# Mutating a minibinder against a Pseudomonas RidA family protein

The target was a RidA family protein from Pseudomonas.

Target sequence: MAASQPHGKNTAYWGVSWEEGYGYPQARKVGNEIYISGQFNHDEEGNLVAPAPLNSEGKPSDFSSIGEQMRVSYDNIAKLLALYGATLNDVVEETLYVLDMDAAFAVVGDVRKAAYRTERPQCASNIIGVSRLAQRSQLIEIVCKAVIGSSAD

Starting binder sequence: MRARYRGYEFVVGDPYPDFYLVPVAPRRPGDDDPLLRRARFLRIPRDGLTPETVADLVREYLDRQ

A model of the two together, with the target as the first chain:
Amino acid sequence: MAASQPHGKNTAYWGVSWEEGYGYPQARKVGNEIYISGQFNHDEEGNLVAPAPLNSEGKPSDFSSIGEQMRVSYDNIAKLLALYGATLNDVVEETLYVLDMDAAFAVVGDVRKAAYRTERPQCASNIIGVSRLAQRSQLIEIVCKAVIGSSAD
Amino acid sequence: MRARYRGYEFVVGDPYPDFYLVPVAPRRPGDDDPLLRRARFLRIPRDGLTPETVADLVREYLDRQ
Repeated sequence: MAASQPHGKNTAYWGVSWEEGYGYPQARKVGNEIYISGQFNHDEEGNLVAPAPLNSEGKPSDFSSIGEQMRVSYDNIAKLLALYGATLNDVVEETLYVLDMDAAFAVVGDVRKAAYRTERPQCASNIIGVSRLAQRSQLIEIVCKAVIGSSAD
Repeated sequence: MRARYRGYEFVVGDPYPDFYLVPVAPRRPGDDDPLLRRARFLRIPRDGLTPETVADLVREYLDRQ
């Protein structure tokens, strides 16, 4: 927990093993700003939800689970925000890092609208293709910044 | 709101349209803020509830733990 001790009450952790190995918090609050480390499709025990199947080379062979991975990633963001009394409505900027752009675009609209619970999510949104994410069976990772009190009400 | 009850701490924040998402964690001796470590997350239907009524429901839930 490399940077959390002086600001322990303003940092959040899942309690999963990779936090200690890498050395980072899941979220850091500075005033009304909440910086959320990239969230992905893990459950409360750190196991992947809807992991992509892997080929013999250890790489994803099928991207059809990207929608469920996206949904779980947003659920984890919502849980972190709730620790500060905030909701996804406080998110001002997000970046979705995806392994397969076509698979992501096929589902992203519906998944985001469901997660934000509106036909018109109001945050700045970026979707970026990458060659690799931290977990081999992971297809997406979502980074967010929230500002408490930024919602339209 | 942040509240303490029967050895637990919980936060009732702004609701989503359909529900409140309420983190709840037991407090341990020496813990400064257990909600920032391992919290359970209750989904309480909004149903016209206020944050105070939600807090009452959380306390009832904790009475059964």

Nothing here was measured in a binding experiment; every structure and outcome was computed.

## Design 1: P23A and L36Y

With P23A and L36Y, predicted affinity decreased sharply. In the starting binder, which remained the reference, strand residue Pro23 lay against target Ala82 and Leu83, and loop residue Leu36 against target Ala12 and Leu83. The mutant could not be placed reliably, so lost packing or crowding near Leu83 was only a possible explanation.

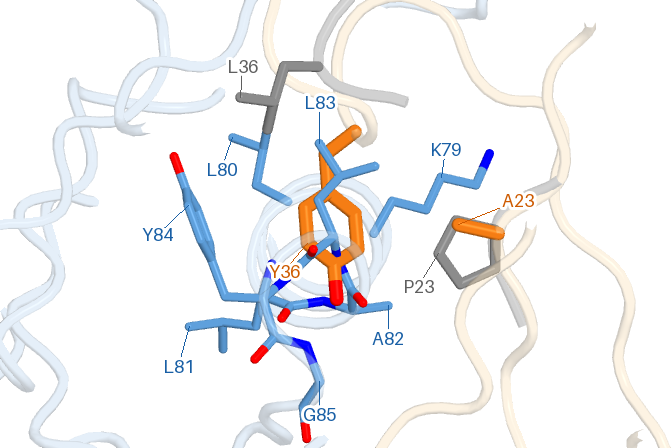
P23A and L36Y laid onto the reference pose near target Ala82, Leu83 and Tyr84, with old side chains gray, new ones orange and target residues blue. These views use one predicted model apiece and draw its polar contacts as dashes; the text goes by what most predictions agree on, which may be fewer bonds.

## Design 2: D14P and D33M

D14P and D33M increased predicted affinity. Binder loop residue Asp14 had made a backbone hydrogen bond with target Gly85 but sat near the like charge of target Asp90. Proline instead rested on target Thr87, plausibly trading repulsion for packing. Binder position 33 grazed target Lys9 before and after, while binder Leu36 gained contact with target Asn10. Both mutations entered the reference.

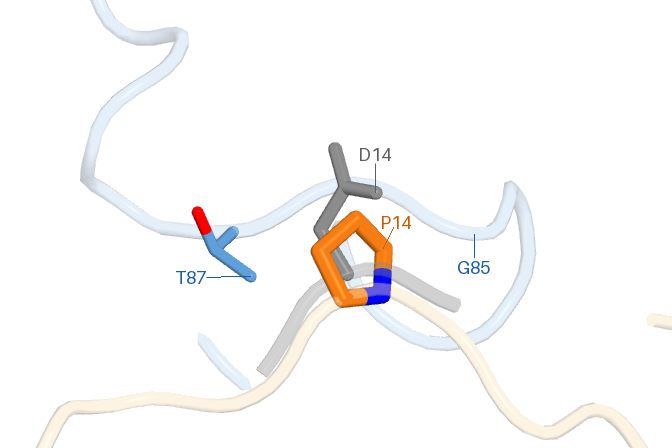
D14P beside target Gly85 and Thr87.

## Design 3: R37D and F41Y

The design carrying R37D and F41Y was inferior by the score. Binder loop residue Arg37 had hydrogen-bonded to the target's Thr11 backbone and leaned on its Tyr13; aspartate made only glancing contacts, and neighbouring Leu36 lost some packing. On the binder's fourth strand, Tyr41 kept phenylalanine's contacts with target Trp14, Lys79 and Leu83, making the loosened loop the likelier cause.

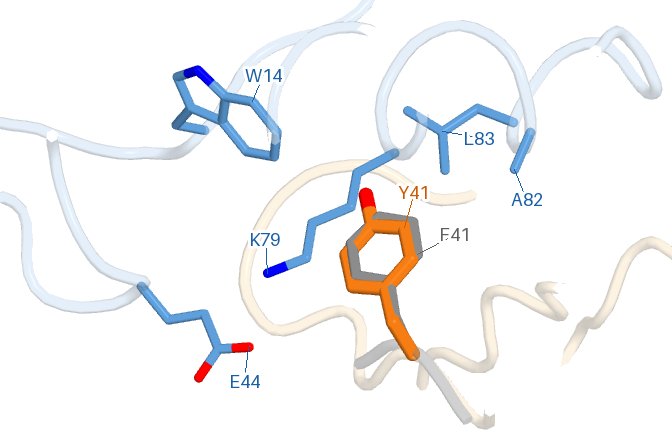
F41Y among target Trp14, Lys79 and Leu83.

## Design 4: P23Y and R37H

Predicted affinity was lower with P23Y and R37H. Binder Tyr23 still met target Ala82 and Leu83, while binder His37 exchanged target Thr11 and Tyr13 for packing and backbone hydrogen bonds with Trp14. The binder shifted, and its Leu21 and Leu36 lost contacts, which the new ones apparently did not repay.

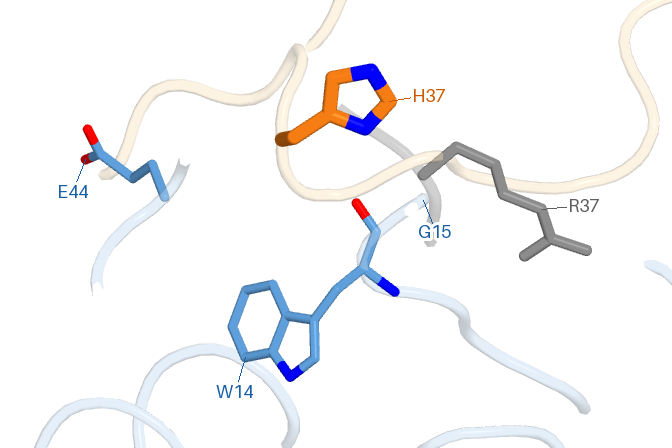
R37H near target Trp14, Gly15 and Glu44, with the old binder laid onto the new pose.

## Design 5: L35D and R43K

L35D and R43K decreased predicted affinity. Binder loop residue Leu35 had brushed target Leu83, whereas aspartate found no lasting partner. On the binder's fourth strand, Lys43 lost arginine's salt bridge to target Asp75 yet stayed near the positive target Arg117. The pose also moved, costing binder Leu21 and Leu36 some old contacts, so no single cause stood out.

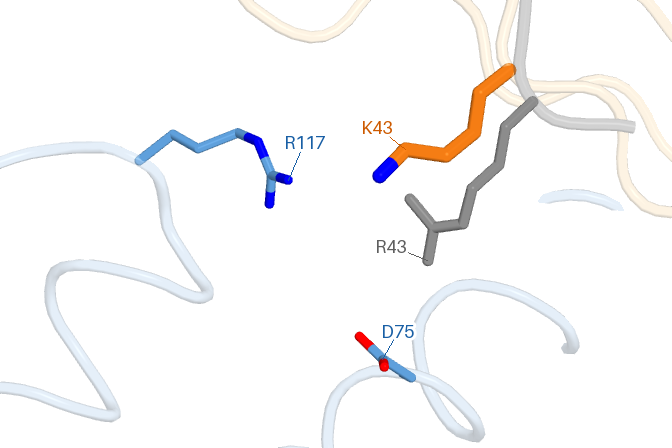
R43K with target Asp75 and Arg117.

## Design 6: V11I and P17Y

Predicted affinity was much lower after V11I and P17Y. Val11, on the binder's second strand, had skimmed target Ala82, Leu83 and Gly85, and binder loop residue Pro17 had rested on target Arg117. Both side chains grew, but without a dependable model of the complex, the contacts could not explain the loss.

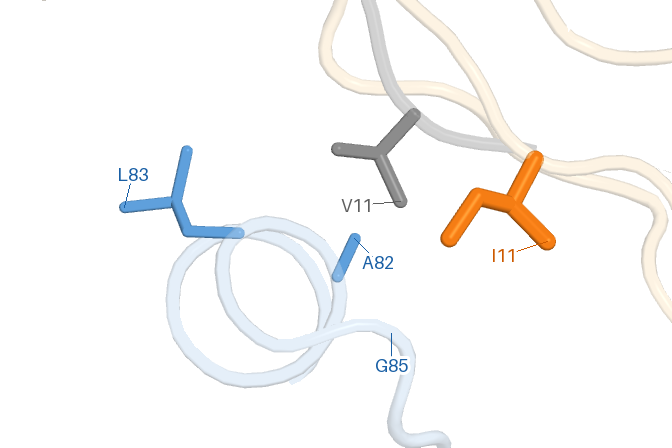
V11I laid onto the reference pose beside target Ala82, Leu83 and Gly85.

## Design 7: P17Q and F41D

P17Q and F41D left predicted affinity about the same. Binder Gln17 stayed against target Arg117 and added hydrogen bonds to the target backbone at Tyr116 and Arg117. Binder Asp41 gave up target Trp14 and Leu83 but formed a salt bridge with target Lys79. In the shifted pose, polar gains seemed to balance lost packing, and neither mutation was kept.

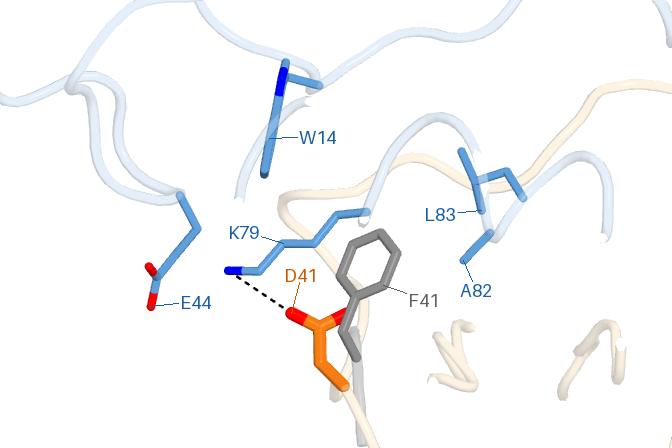
F41D near target Trp14, Lys79 and Leu83.

## Design 8: L21F and L35F

Combining L21F with L35F gave a design far inferior by the score. Leu21, on the binder's third strand, had fitted against Ala78, Lys79 and Ala82 of a target helix, while binder Leu35 had little contact. No trustworthy pose emerged. Alanines let a helix approach closely, so an aromatic ring at position 21 may have been too bulky.

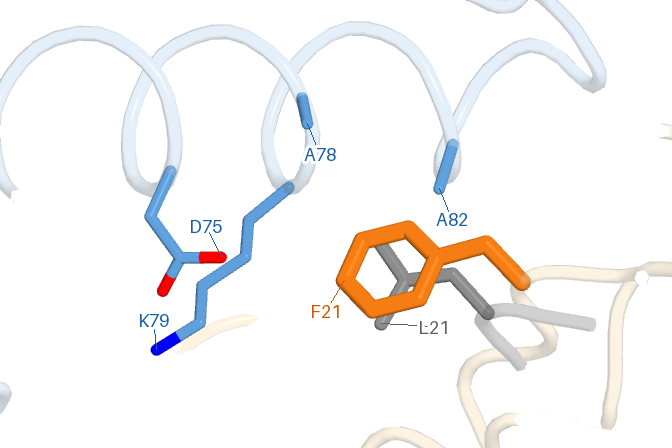
L21F with target Ala78, Lys79 and Ala82.

## Design 9: M33D and R43D

Predicted affinity was essentially unchanged by M33D and R43D, and the reference stood. Neither aspartate held a target contact, although binder Arg37 gained target His7. Losing binder Arg43 removed both attraction to target Asp75 and repulsion from target Arg117, which may have cancelled. The tolerated return of Asp33 suggested, without isolating it, that D14P had driven the gain in design 2.

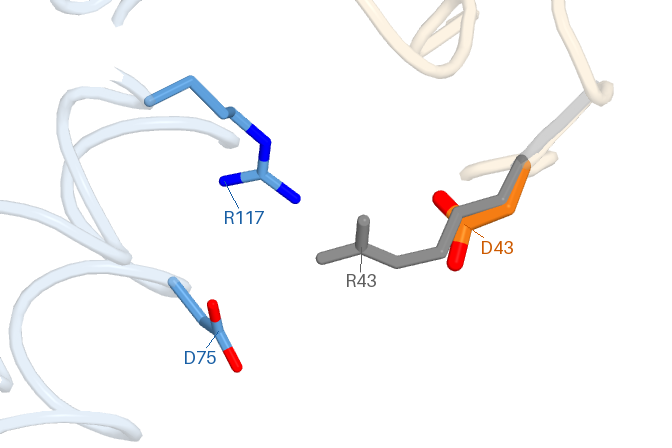
R43D with target Asp75 and Arg117.

## Design 10: D18L and L21A

D18L and L21A caused a large decrease in predicted affinity. Binder loop residue Asp18 had formed a salt bridge with target Arg117, which leucine cannot do, and alanine offered less surface than binder Leu21 to the target helix. Either loss could have mattered, but the mutant had no reliable pose to inspect.

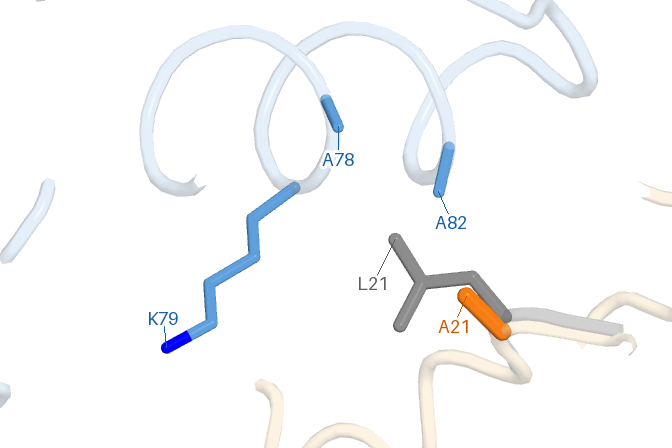
L21A laid onto the reference pose by target Ala78, Lys79 and Ala82.

## Design 11: L36V and A39V

Predicted affinity was higher with L36V and A39V. Binder Leu36 had touched target Asn10, Thr11, Ala12, Leu83 and Tyr84. The shorter valine lay against target Trp14 instead, keeping the backbone hydrogen bond with target Tyr13. Further along the binder loop, Val39 packed against target Leu83, which alanine had hardly reached.

The pose shifted, and binder Asp31 and Asp32 gained hydrogen bonds to the target backbone at Lys9 and His7. Binder Phe41 lost target Trp14 and Leu83, and binder Leu21 lost target Lys79. A better-seated loop probably outweighed these losses, though neither valine was tested alone. Both joined the reference.

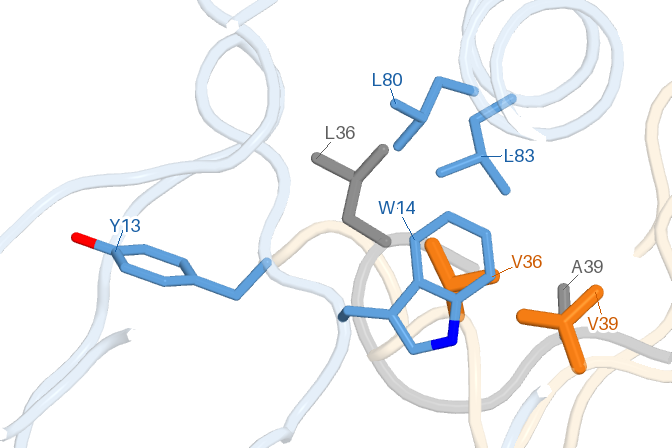
L36V and A39V near target Tyr13, Trp14 and Leu83, with the old binder laid onto the new pose.

## Design 12: R2K and Y16M

R2K with Y16M was comparable to the new reference by the score and was not kept. On the binder's first strand, Lys2 lost arginine's hydrogen bond to the backbone of target Leu83. Binder loop residue Met16 lost tyrosine's bond to the backbone of target Leu88, but kept target Thr87 and Arg117 and added Asn89 and Tyr116. Broader packing may have compensated.

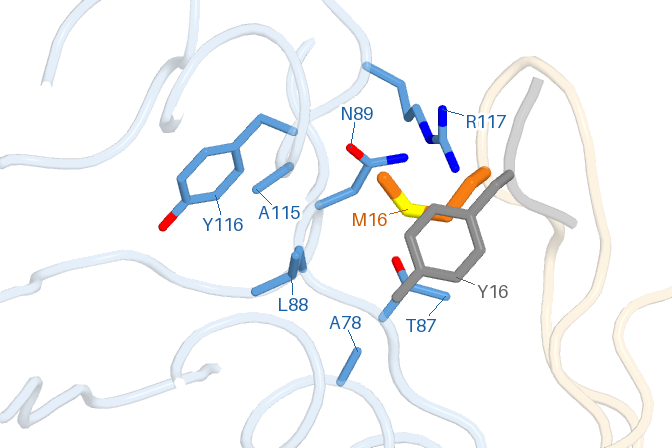
Y16M among target Thr87, Asn89, Tyr116 and Arg117.

## Design 13: Y16Q and L21D

With Y16Q and L21D, predicted affinity was far lower. Binder Gln16 still touched target Thr87 and Arg117 but lacked the bond to target Leu88, a loss tolerated in design 12. Binder Asp21 left target Ala78 and scarcely reached Ala82. Placing a charge against this nonpolar patch was the more probable cause.

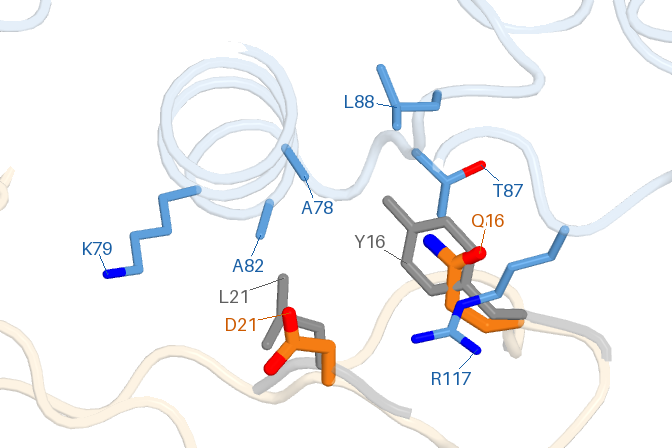
Y16Q and L21D with target Ala78, Ala82, Thr87 and Arg117.

## Design 14: R2K and R37Q

R2K and R37Q made no clear difference to predicted affinity, so the reference stayed. Binder Lys2 again lost the bond to target Leu83. Binder Gln37 retained the backbone pairing with target Trp14 and packing against Trp14 and Gly15, while its other hydrogen bond moved from target Gly15 to the Glu44 backbone. In this pose, arginine's charge appeared dispensable.

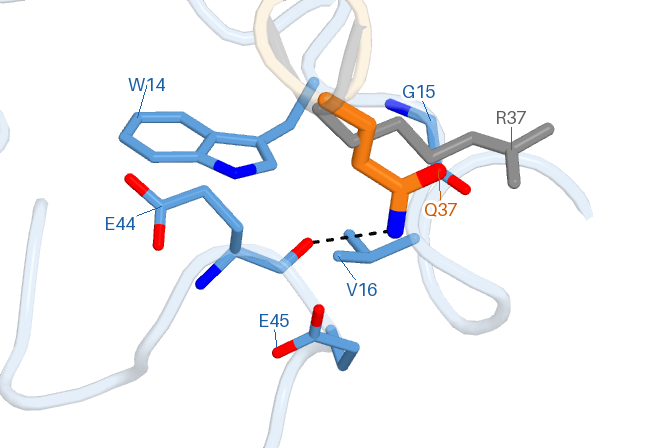
R37Q beside target Trp14, Gly15 and Glu44.

## Design 15: F19D and L21V

Predicted affinity decreased with F19D and L21V, both on the binder's third strand. Asp19 replaced phenylalanine's packing against target Arg117 with a salt bridge, but binder Asp18 lost its own, so the bridge merely changed hands. Binder Val21 no longer reached target Ala78 and only grazed Ala82. Reduced packing at either position could explain the result.

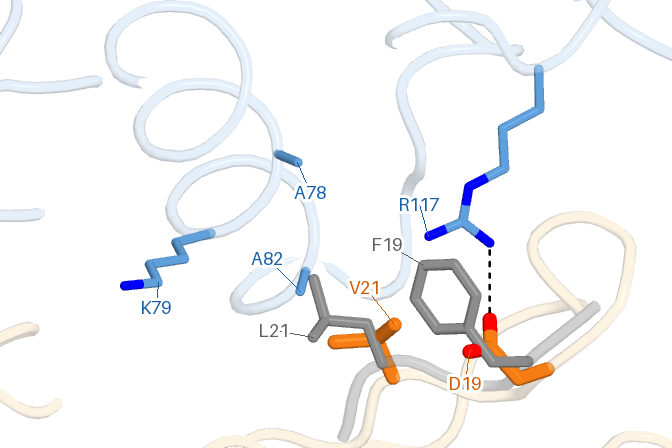
F19D and L21V with target Ala78, Ala82 and Arg117.

## Design 16: P23L and M33Y

P23L and M33Y produced a design greatly inferior by the score. Binder Pro23 had sat against target Ala82 and Leu83. Binder Met33, once marginal, had since design 11 nestled among target Lys9, Ala12, Leu83 and Tyr84. Larger side chains may have fitted poorly, although no credible pose was available to show this.

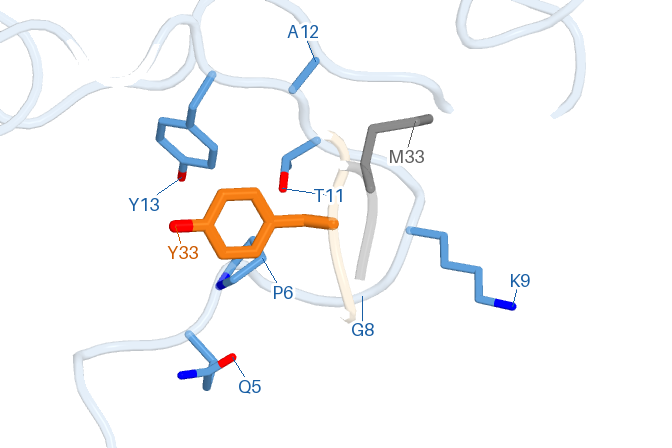
M33Y near target Gly8, Lys9 and Ala12.

## The best design and what the predictions favored

Design 11 was the best overall, carrying D14P, D33M, L36V and A39V, with predicted affinity far higher than at the start.

Final binder sequence: MRARYRGYEFVVGPPYPDFYLVPVAPRRPGDDMPLVRRVRFLRIPRDGLTPETVADLVREYLDRQ

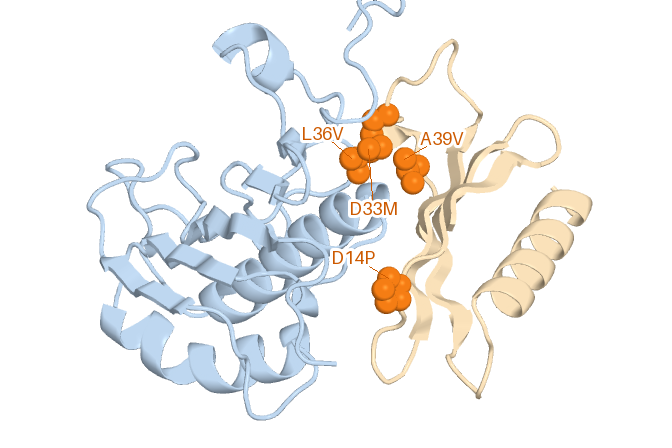
The final complex, with the target pale blue, the binder pale orange and side chains that differ from the start as orange spheres.

Because mutations came in pairs, preferences at single positions remained inferences. Against the target helix bearing Ala78, Ala82 and Leu83, the predictions favored modest nonpolar binder residues: Leu21, Pro23 and Val39. Every design replacing Leu21 or Pro23 had lower predicted affinity, whether the side chain grew or shrank.

Along the target's Pro6 to Gly15 stretch, they favored backbone hydrogen bonds from binder loop residues 31 to 37, supported by nonpolar Met33 and Val36 and a long polar residue, arginine or glutamine, at 37. Around target Thr87 and Arg117, they favored an uncharged binder Pro14, tyrosine or methionine at 16, a salt bridge from Asp18 and packing from Phe19. Binder positions 2, 41 and 43 seemed more forgiving.

The predictions argued against crowding the target helix, placing charge on its alanines, and giving up packing for a second acid that competed for target Arg117.